# Antibody Fv design against a Priestia DUF4183 protein

The target was a DUF4183 domain-containing protein from Priestia, and the sequence used may be just one domain of it. The site lay on two acid-rich loops and the adjoining strands.

Target sequence: MATTSLLYVTSSDGEKLEYTDSDASPNSETNEILSPSEVSYINLFINGMIQPQSNYTVEKGKLVLNEPLEETTPIVLQFIIIN

Starting antibody Fv: VH: QVQLVQSGAEVKKPGSSVKVSCKASGYTDDSYALHWVRQAPGQGLEWIGYIIMLRDKTEYNQKFKDKATITADESTNTAYMELSSLRSEDTAVYYCARREGGHGYWGQGTLVTVSS VL: DIQMTQSPSTLSASVGDRVTITCSASSSVVAVHWYQQKPGKAPKLLIYTTDNLASGVPARFSGSGSGTEFTLTISSLQPDDFATYYCHQGHNGIHTFGQGTKVEVK

Predicted structure:
């Protein structure tokens, strides 16, 4: 049983709720936001803190938060695939 | 390219209300905050609040929570700000504004004059 | 709410001068934005996120700072730069502006 983890990394601009593939930082392992149907599950970390799924939505190419974040706050989506 | 076009000037009596509109033209991203800011004659800028149309999310300056109501119609790309219980000190130019990265967009301003 | 106090309130300068405007926050903020406003006109974004030039803004403008102290600098004042300047912050989603600094002809 193999587990793959891919990270999409970005940071908040203080003004928007929606993050797309073009927002990926160079430090990302993927610059594509994967659909929940493409992976086993997704974790969101804001400033290193794991978020309950009720705080955000994910679809292919798009992360949407319920609240704007403090400018420069680190955002990490972790995509986990279990074969 | 975004342009923000606001409704025309208003002259109001004390105790009445006014609703100012701000229509975005061109390509817009409804996930960004659209702010309302006022400027009384000869004075500085004062933030009122914002709306993010994508989630109908609003936030207000505490000073204006009982004065201003910010709404939007996403289908027409128009934001609204209603001011209630108008007083003479509410006389100001009211701006809508948005910042998308290094691009700042401001409406032309709407003068609201409150006088007896 | 975080108070933003600008210094000076009014500044007299000549074309070619180096102009420095400061903005002090009552408590720590992450970033400050700067706007220029001329009479009868809407404000114009100059600097966003403390030190980034907004689109179309001349390179003579720069910003710096952190914590509670932030600075807008005009390296060589031009005739077009006589205006009022505002700093702005949005910590925790609550926004405030400084009271403004008028830059006028000496």
């Amino acid at each position: 049983m193999a587990t793959t983890s891919l990270l999409y990394v970005t940071s908040s601009d203080g003004e928007k709720l929606e993050y797309t593939d073009s927002d990926a930082s160079p430090n990302s392992e993927t610059n594509e936001i994967l659909s929940p149907s493409e992976v086993s599950y997704i974790n969101l970390f804001i400033n290193g803190m794991i978020q309950p799924q009720s705080n955000y939505t994910v679809e292919k190419g798009k992360l949407v938060l319920n609240e704007p974040l403090e400018e420069t706050t680190p955002i990490v989506l972790q995509f986990i695939i279990i074969n | 390219q975004v342009q923000l076009v606001q409704s025309g000037a208003e002259v109001k009596k004390p105790g009445s209300s006014v609703k100012v509109s701000c229509k975005a033209s061109g390509y817009t991203d409804d996930s960004y905050a659209l702010h309302w800011v006022r400027q009384a004659p000869g004075q500085g800028l004062e933030w009122i609040g914002y709306i993010i149309m994508l989630r109908d999310k609003t936030e207000y300056n505490q000073k204006f929570k009982d004065k201003a109501t910010i709404t939007a119609d996403e289908s027409t790309n128009t934001a609204y700000m209603e001011l209630s219980s108008l007083r003479s000190e509410d006389t100001a130019v009211y701006y809508c504004a948005r910042r998308e990265g290094g691009h700042g967009y401001w409406g032309q301003g709407t003068l609201v004059t409150v006088s007896s | 709410d975080i108070q933003m106090t600008q210094s000076p309130s009014t500044l007299s300068a000549s074309v070619g001068d180096r102009v420095t405007i400061t903005c002090s926050a009552s408590s720590s903020v992450v970033a400050v934005h700067w706007y220029q406003q001329k009479p009868g006109k809407a404000p114009k974004l100059l600097i966003y996120t403390t030190d980034n030039l907004a689109s179309g803004v001349p390179a003579r403008f720069s910003g710096s700072g952190s914590g509670t102290e932030f600075t807008l600098t005009i390296s060589s004042l031009q005739p077009d730069d006589f205006a009022t300047y505002y700093c702005h912050q949005g910590h925790n989603g609550i926004h405030t502006f400084g009271q403004g600094t008028k830059v006028e002809v000496k």

Residues are numbered sequentially along each chain, not by an antibody scheme. One stretch of the site ran from target Asp13 to Glu18 and the other from Val64 to Thr72. All structures and binding changes here were computed, not measured in the lab. Each candidate was built from, and compared with, the best design at that point, called the parent.

## The heavy-chain loops and the light-chain rim

Heavy-chain S31D with L54I gave a large predicted loss. In the parent, Ser31 in CDR-H1 shared a backbone hydrogen bond with target Leu17 and rested against Glu18, while Leu54 in CDR-H2 lay against target Val64. The candidate could not be placed reliably. Repulsion between the new aspartate and Glu18 was a plausible cause, though the substitutions were not separated. Both were dropped.

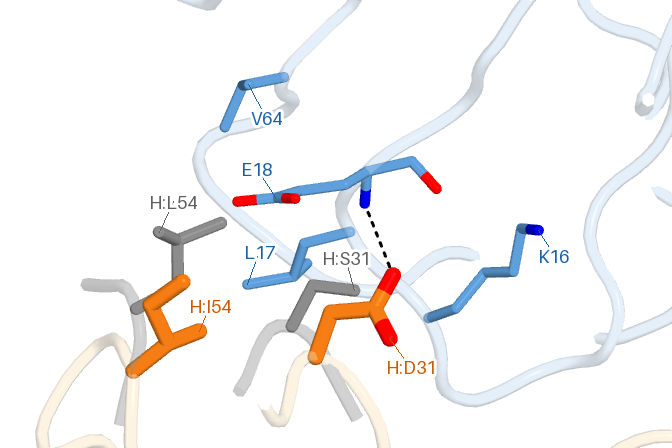
Heavy-chain S31D and L54I near target Leu17, Glu18 and Val64, with old side chains in gray, new ones in orange and target residues in blue. In every panel, a dashed line is a polar contact in that particular model; the description keeps to bonds found in a majority of the models.

Light-chain G93R scored above the parent. Gly93 in CDR-L3 had made no consistent contact, whereas arginine formed a salt bridge with target Glu67 and lay against Pro68. Light-chain Ala31 also came into contact with target Glu71. A long, positive side chain probably suited this unused position because it could reach the acidic loop. This candidate became the parent.

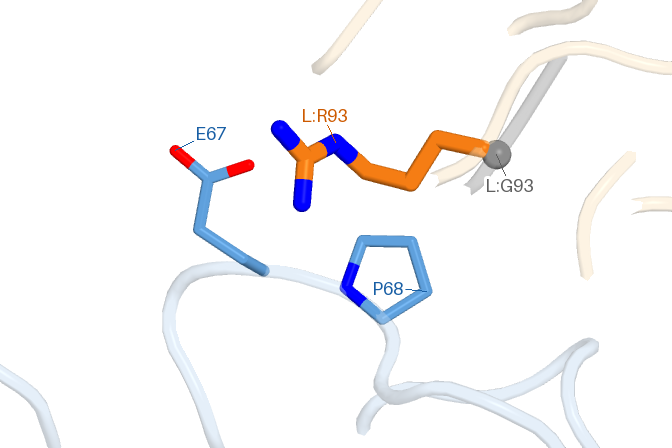
Light-chain G93R with target Glu67 and Pro68.

Heavy-chain Y32E and R55I together scored far below the parent. Tyr32 had covered target Glu15 and Lys16. Arg55 had lain against target Leu17, Val64 and Asn66, hydrogen bonding to Thr57, Asn66 and the backbone of Val64 and Leu65. No dependable binding mode emerged. Glutamate put an acid near Glu15, and isoleucine had no side-chain hydrogen bond donor, so either could have been responsible. Neither was kept.

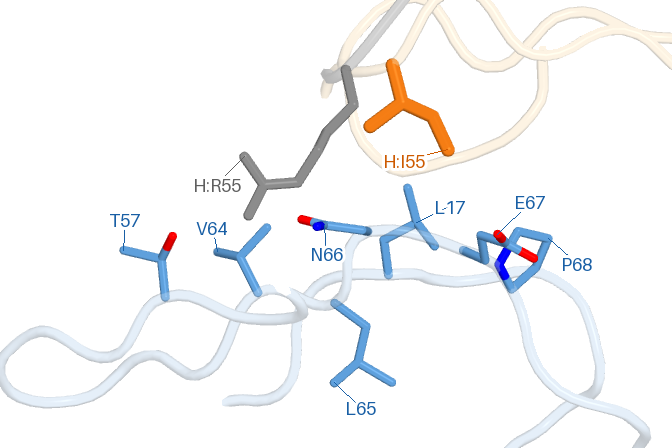
Heavy-chain R55I among target Leu17, Thr57, Val64, Leu65 and Asn66.

Light-chain A31D was expected to hurt binding. Alanine at this CDR-L1 position had sat against target Glu71, but aspartate only grazed Glu71 and Thr72. A carboxylate was probably a poor neighbour for the glutamate, and alanine stayed.

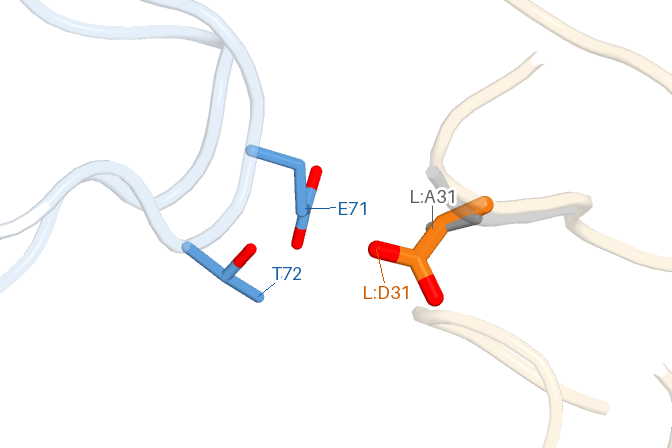
Light-chain A31D beside target Glu71 and Thr72.

Combining heavy-chain S31Q and K57Q brought a large predicted loss. Ser31 had held its backbone bond to target Leu17 and touched both Leu17 and Glu18, while Lys57 had only brushed target Asn66 and Glu67. The pair added bulk at the first position and removed a positive charge at the second. With the modelled complex uncertain, the cause could not be traced, and the parent was retained.

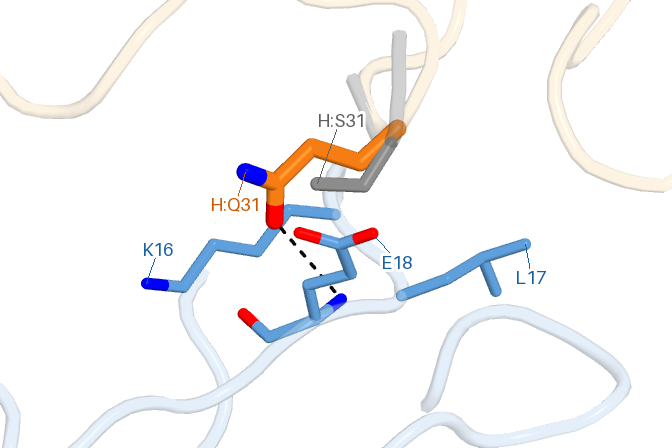
Heavy-chain S31Q alongside target Lys16, Leu17 and Glu18.

Heavy-chain S31Q, this time with light-chain H95Y, scored below the parent. Gln31 kept the backbone bond to target Leu17, lay against Lys16 and Glu18, and hydrogen bonded to the Glu18 backbone. Tyr95 bonded to the backbone of target Gly14, where histidine had only skimmed Glu15. Heavy-chain Leu54 also gained contact with target Leu17 and Glu18.

However, heavy-chain Asp30 now sat near the like-charged Glu18. On the light chain, Ala31 lost target Glu71, Asn92 lost its backbone bond to Glu70, and Arg93 lost its salt bridge with Glu67. The gains along one target loop seemed to come at the expense of the other, and the pair was set aside.

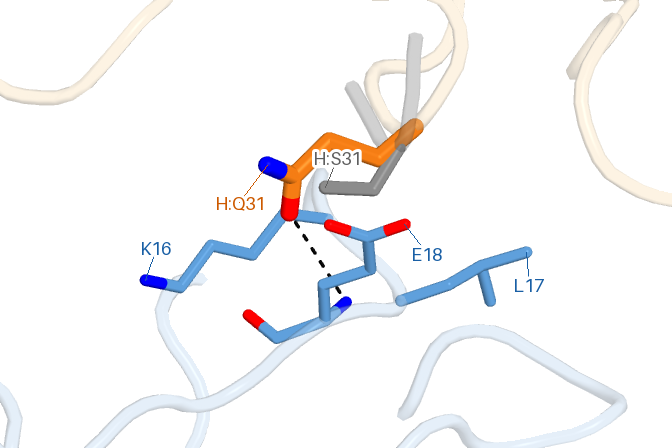
Heavy-chain S31Q and the target segment from Lys16 to Glu18.

## CDR-H3, CDR-H2 and their surroundings

Heavy-chain K57R plus R99Y was expected to hurt binding badly. Arg99 in CDR-H3 had joined both target loops, forming salt bridges with Glu15 and Glu71 and a hydrogen bond to the Asp13 backbone. Lys57 had been at the fringe of target Asn66 and Glu67. The candidate had no trustworthy placement and was discarded. K57R preserved charge, which made the neutral tyrosine the likelier cause, although this pair could not establish that.

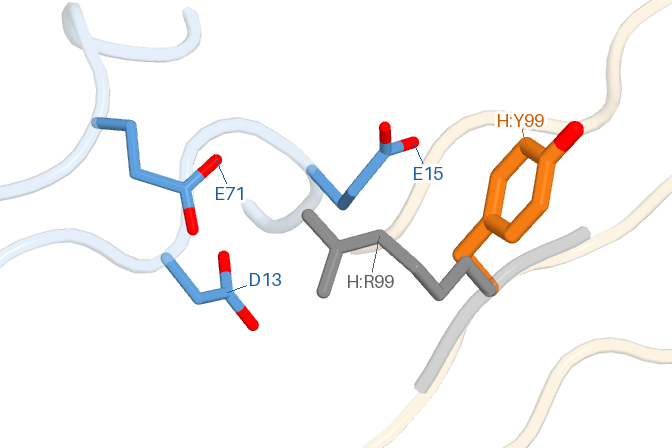
Heavy-chain R99Y laid onto the parent's pose, with target Asp13, Glu15 and Glu71.

Heavy-chain R99K with light-chain G90A produced a predicted loss. Lysine kept the salt bridge to target Glu15 but reached neither Glu71 nor the Asp13 backbone. Ala90, like the glycine before it, hardly met target Glu70, and light-chain Ala31 lost its contact with Glu71. The contacts suggested that charge alone was insufficient at position 99, where arginine's broad guanidinium group could serve several partners at once. Neither substitution went forward.

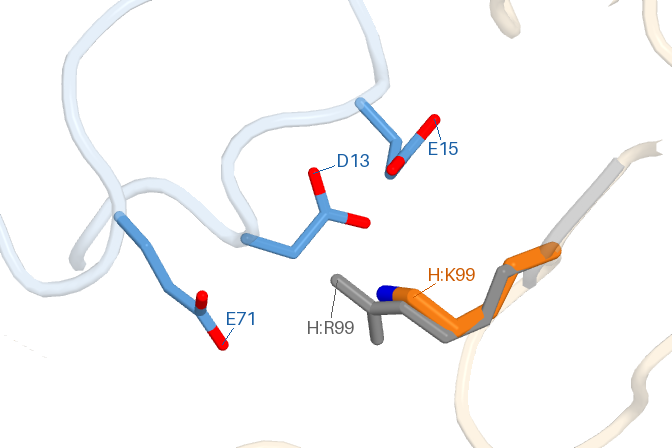
Heavy-chain R99K with target Asp13, Glu15 and Glu71.

Heavy-chain R55K and K57L together gave a predicted gain. Lys55 still lay against target Leu17 and Asn66 and hydrogen bonded to Asn66, but gave up arginine's contacts with Thr57, Val64 and Leu65. Leu57 settled against target Glu67, which lysine had only brushed. Its nonpolar surface may have fitted the aliphatic part of that glutamate, but the contacts did not clearly explain the gain. Evidently the model required neither the full Arg55 network nor a charge at position 57. Both substitutions entered the parent.

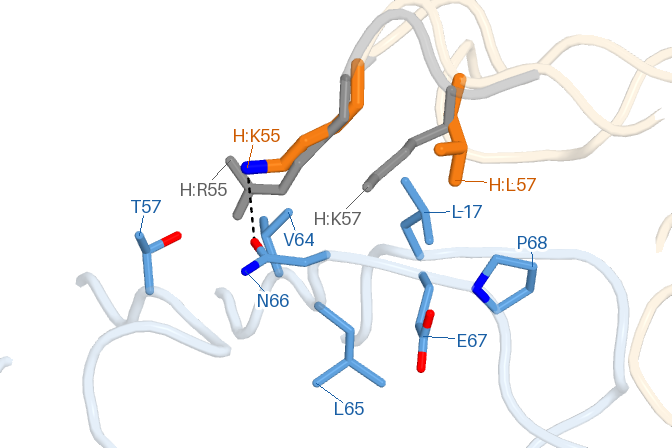
Heavy-chain R55K and K57L near target Leu17, Val64, Asn66 and Glu67.

The candidate carrying heavy-chain S31E and L54F scored far below this parent. Ser31 had been touching target Leu17 and Glu18 and bonding to the backbone of both, while Leu54 had only marginal contact with Glu18 and Val64. No convincing complex was modelled. As with S31D, an acid beside Glu18 was suspect, but position 54 had again changed too, and its larger ring might have caused crowding. The pair was dropped.

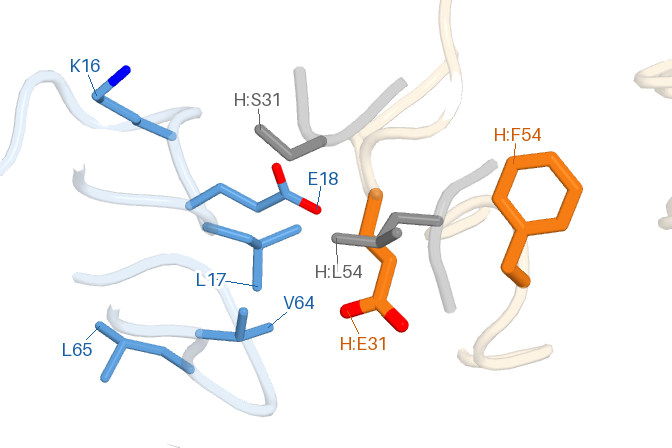
Heavy-chain S31E and L54F near target Leu17, Glu18 and Val64.

Light-chain N52K scored about level with the parent. Neither asparagine nor lysine at this CDR-L2 position made a lasting target contact. Extra positive charge apparently offered little without a partner in reach, and Asn52 remained.

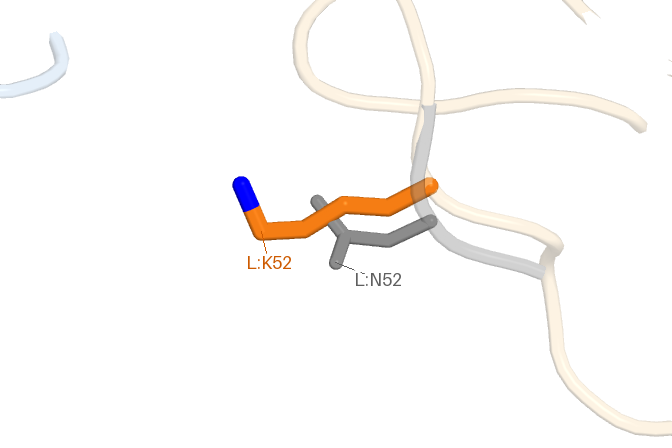
Light-chain N52K, with no target residue close enough to be drawn.

## Around target Glu15, Pro68 and Glu71

Heavy-chain A33K with light-chain V30N was expected to help binding. Ala33 had offered only a backbone hydrogen bond to target Glu15. Lysine kept it, added a bond to the Gly14 backbone, and lay against Glu15 and Pro68, spanning both loops. Asn30 exchanged valine's contacts with target Glu70 and Glu71 for a hydrogen bond to the Glu71 backbone. Heavy-chain Leu57 lost its contact with target Glu67. Both new side chains could donate hydrogen bonds to exposed backbone, a plausible benefit whose credit could not be divided. Both were carried forward.

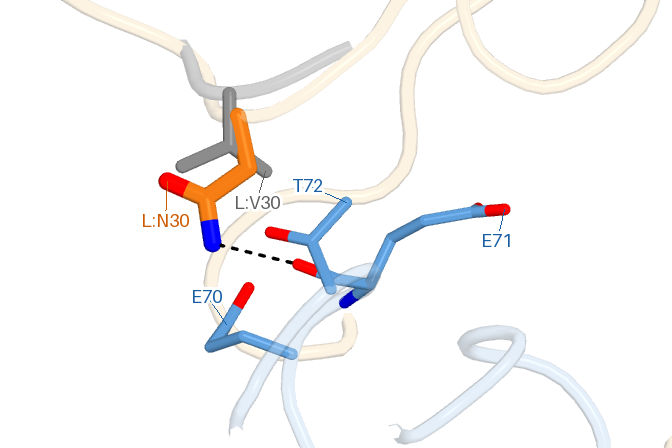
Light-chain V30N beside target Glu70, Glu71 and Thr72.

A large predicted loss followed heavy-chain Y32D and K33R. The parent's Tyr32 had covered target Glu15 and Lys16, and Lys33 had fitted among Gly14, Glu15 and Pro68. The candidate's placement was unreliable. As with Y32E, replacing the ring with an acid near Glu15 may have been costly, though the bulkier tip of arginine could also have interfered. The parent stayed unchanged.

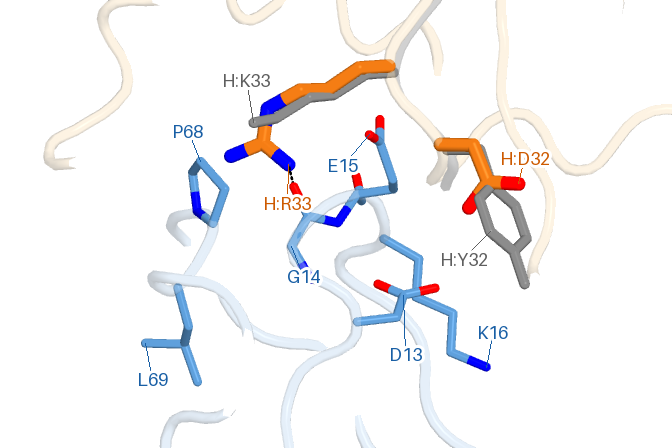
Heavy-chain K33R and Y32D near target Gly14, Glu15, Lys16 and Pro68.

Heavy-chain K33A with I52V scored below the parent. Ala33 retained only the backbone bond to target Glu15. Val52 still touched target Leu17 but no longer reached Pro68, as isoleucine had. Heavy-chain Ser31 lost its bond to the Glu18 backbone. New contacts from heavy-chain Tyr50 to Pro68, heavy-chain Leu57 to Glu67 and light-chain Asn30 to Glu70 did not make up the difference. Shortening two side chains that spanned the loops probably loosened the fit, and both were left as in the parent.

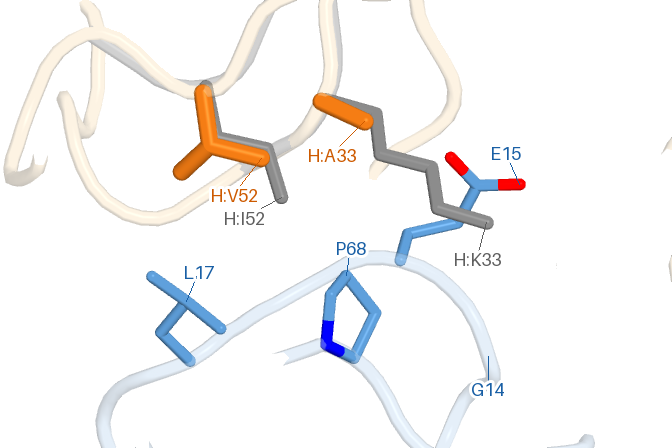
Heavy-chain K33A and I52V with target Gly14, Glu15, Leu17 and Pro68.

Heavy-chain I52D paired with light-chain T49E was expected to hurt severely. Ile52 had rested on target Leu17 and Pro68, and Thr49 had touched and hydrogen bonded to target Glu71. No credible binding mode remained. One acid faced a nonpolar patch and the other a like charge, so both were plausible causes. Neither was adopted.

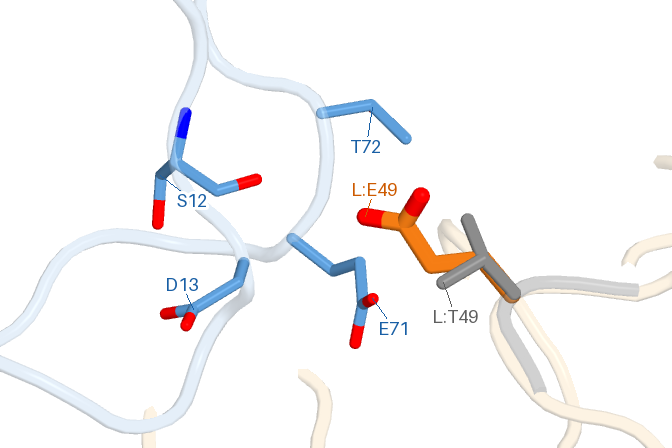
Light-chain T49E laid onto the parent's pose, near target Asp13, Glu71 and Thr72.

Heavy-chain R99Y on its own scored far below the parent. Tyrosine merely lay against target Glu15, without either of arginine's salt bridges or its bond to the Asp13 backbone. This isolated the substitution and supported the inference that the acidic cluster favored a positive side chain with several hydrogen bond donors. Arg99 stayed.

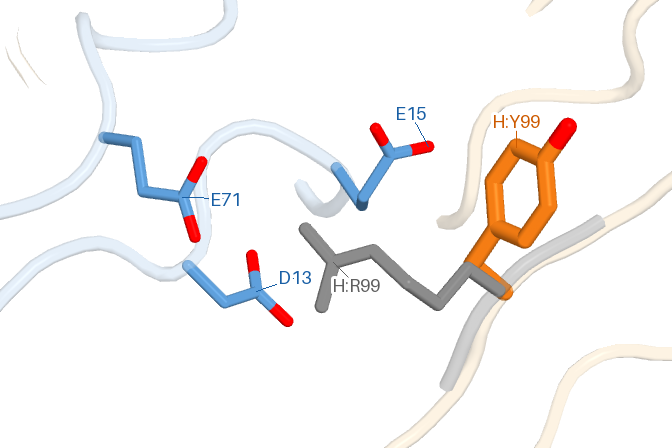
Heavy-chain R99Y among target Asp13, Glu15 and Glu71.

Heavy-chain Y50F with light-chain T49L left predicted binding about the same. Tyr50 had only grazed target Pro68, and phenylalanine made no consistent contact. Leu49 stayed against target Glu71 without threonine's hydrogen bond. Heavy-chain Arg99 also lost both salt bridges, so the contacts did not explain the level outcome. The parent was kept.

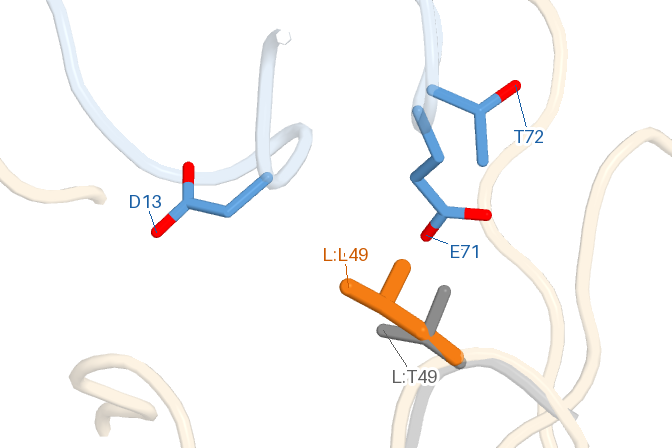
Light-chain T49L near target Asp13, Glu71 and Thr72.

## The interface as a whole

The best design carried heavy-chain A33K, R55K and K57L, and light-chain V30N and G93R. It scored far above the starting Fv, and its interface was predicted with confidence.

Final Fv: VH: QVQLVQSGAEVKKPGSSVKVSCKASGYTDDSYKLHWVRQAPGQGLEWIGYIIMLKDLTEYNQKFKDKATITADESTNTAYMELSSLRSEDTAVYYCARREGGHGYWGQGTLVTVSS VL: DIQMTQSPSTLSASVGDRVTITCSASSSVNAVHWYQQKPGKAPKLLIYTTDNLASGVPARFSGSGSGTEFTLTISSLQPDDFATYYCHQGHNRIHTFGQGTKVEVK

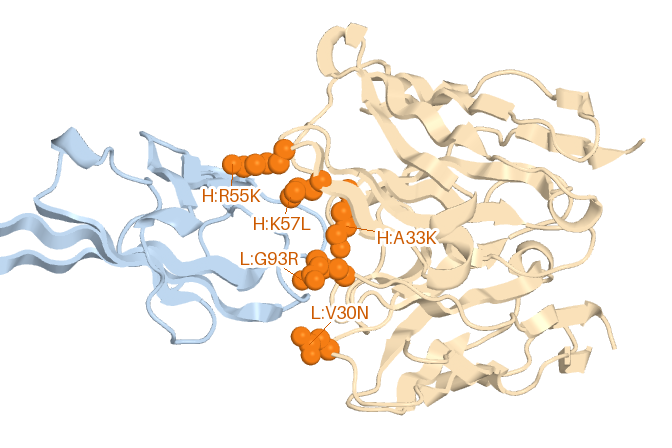
The final complex, with the target in pale blue, the binder in pale orange and side chains that differ from the start as orange spheres.

The predictions favored positive side chains and hydrogen bond donors within reach of the acidic loops. The clearest case was arginine at heavy-chain 99, linking target Asp13, Glu15 and Glu71. Arginine also helped at light-chain 93, although in the final model it kept its Pro68 contact without the Glu67 salt bridge. Heavy-chain Lys33 with light-chain Asn30, and heavy-chain Lys55 with Leu57, were supported only as pairs.

On the heavy chain, the favored designs kept a small Ser31 against the backbone of target Leu17 and Glu18, an aromatic Tyr32 over Glu15 and Lys16, and a nonpolar Ile52 across Leu17 and Pro68. Heavy-chain His35 and light-chain His33 and His91 hydrogen bonded to target Glu15, Glu71 and Glu70 respectively, but were never varied.

Above all, the predictions argued against new acids at the interface. Every candidate that added one scored below its parent, though only light-chain A31D was tested alone. They also disfavored replacing heavy-chain Arg99 or shortening heavy-chain Lys33 and Ile52 together, and showed no benefit from positive charge at light-chain 52, out of the target's reach.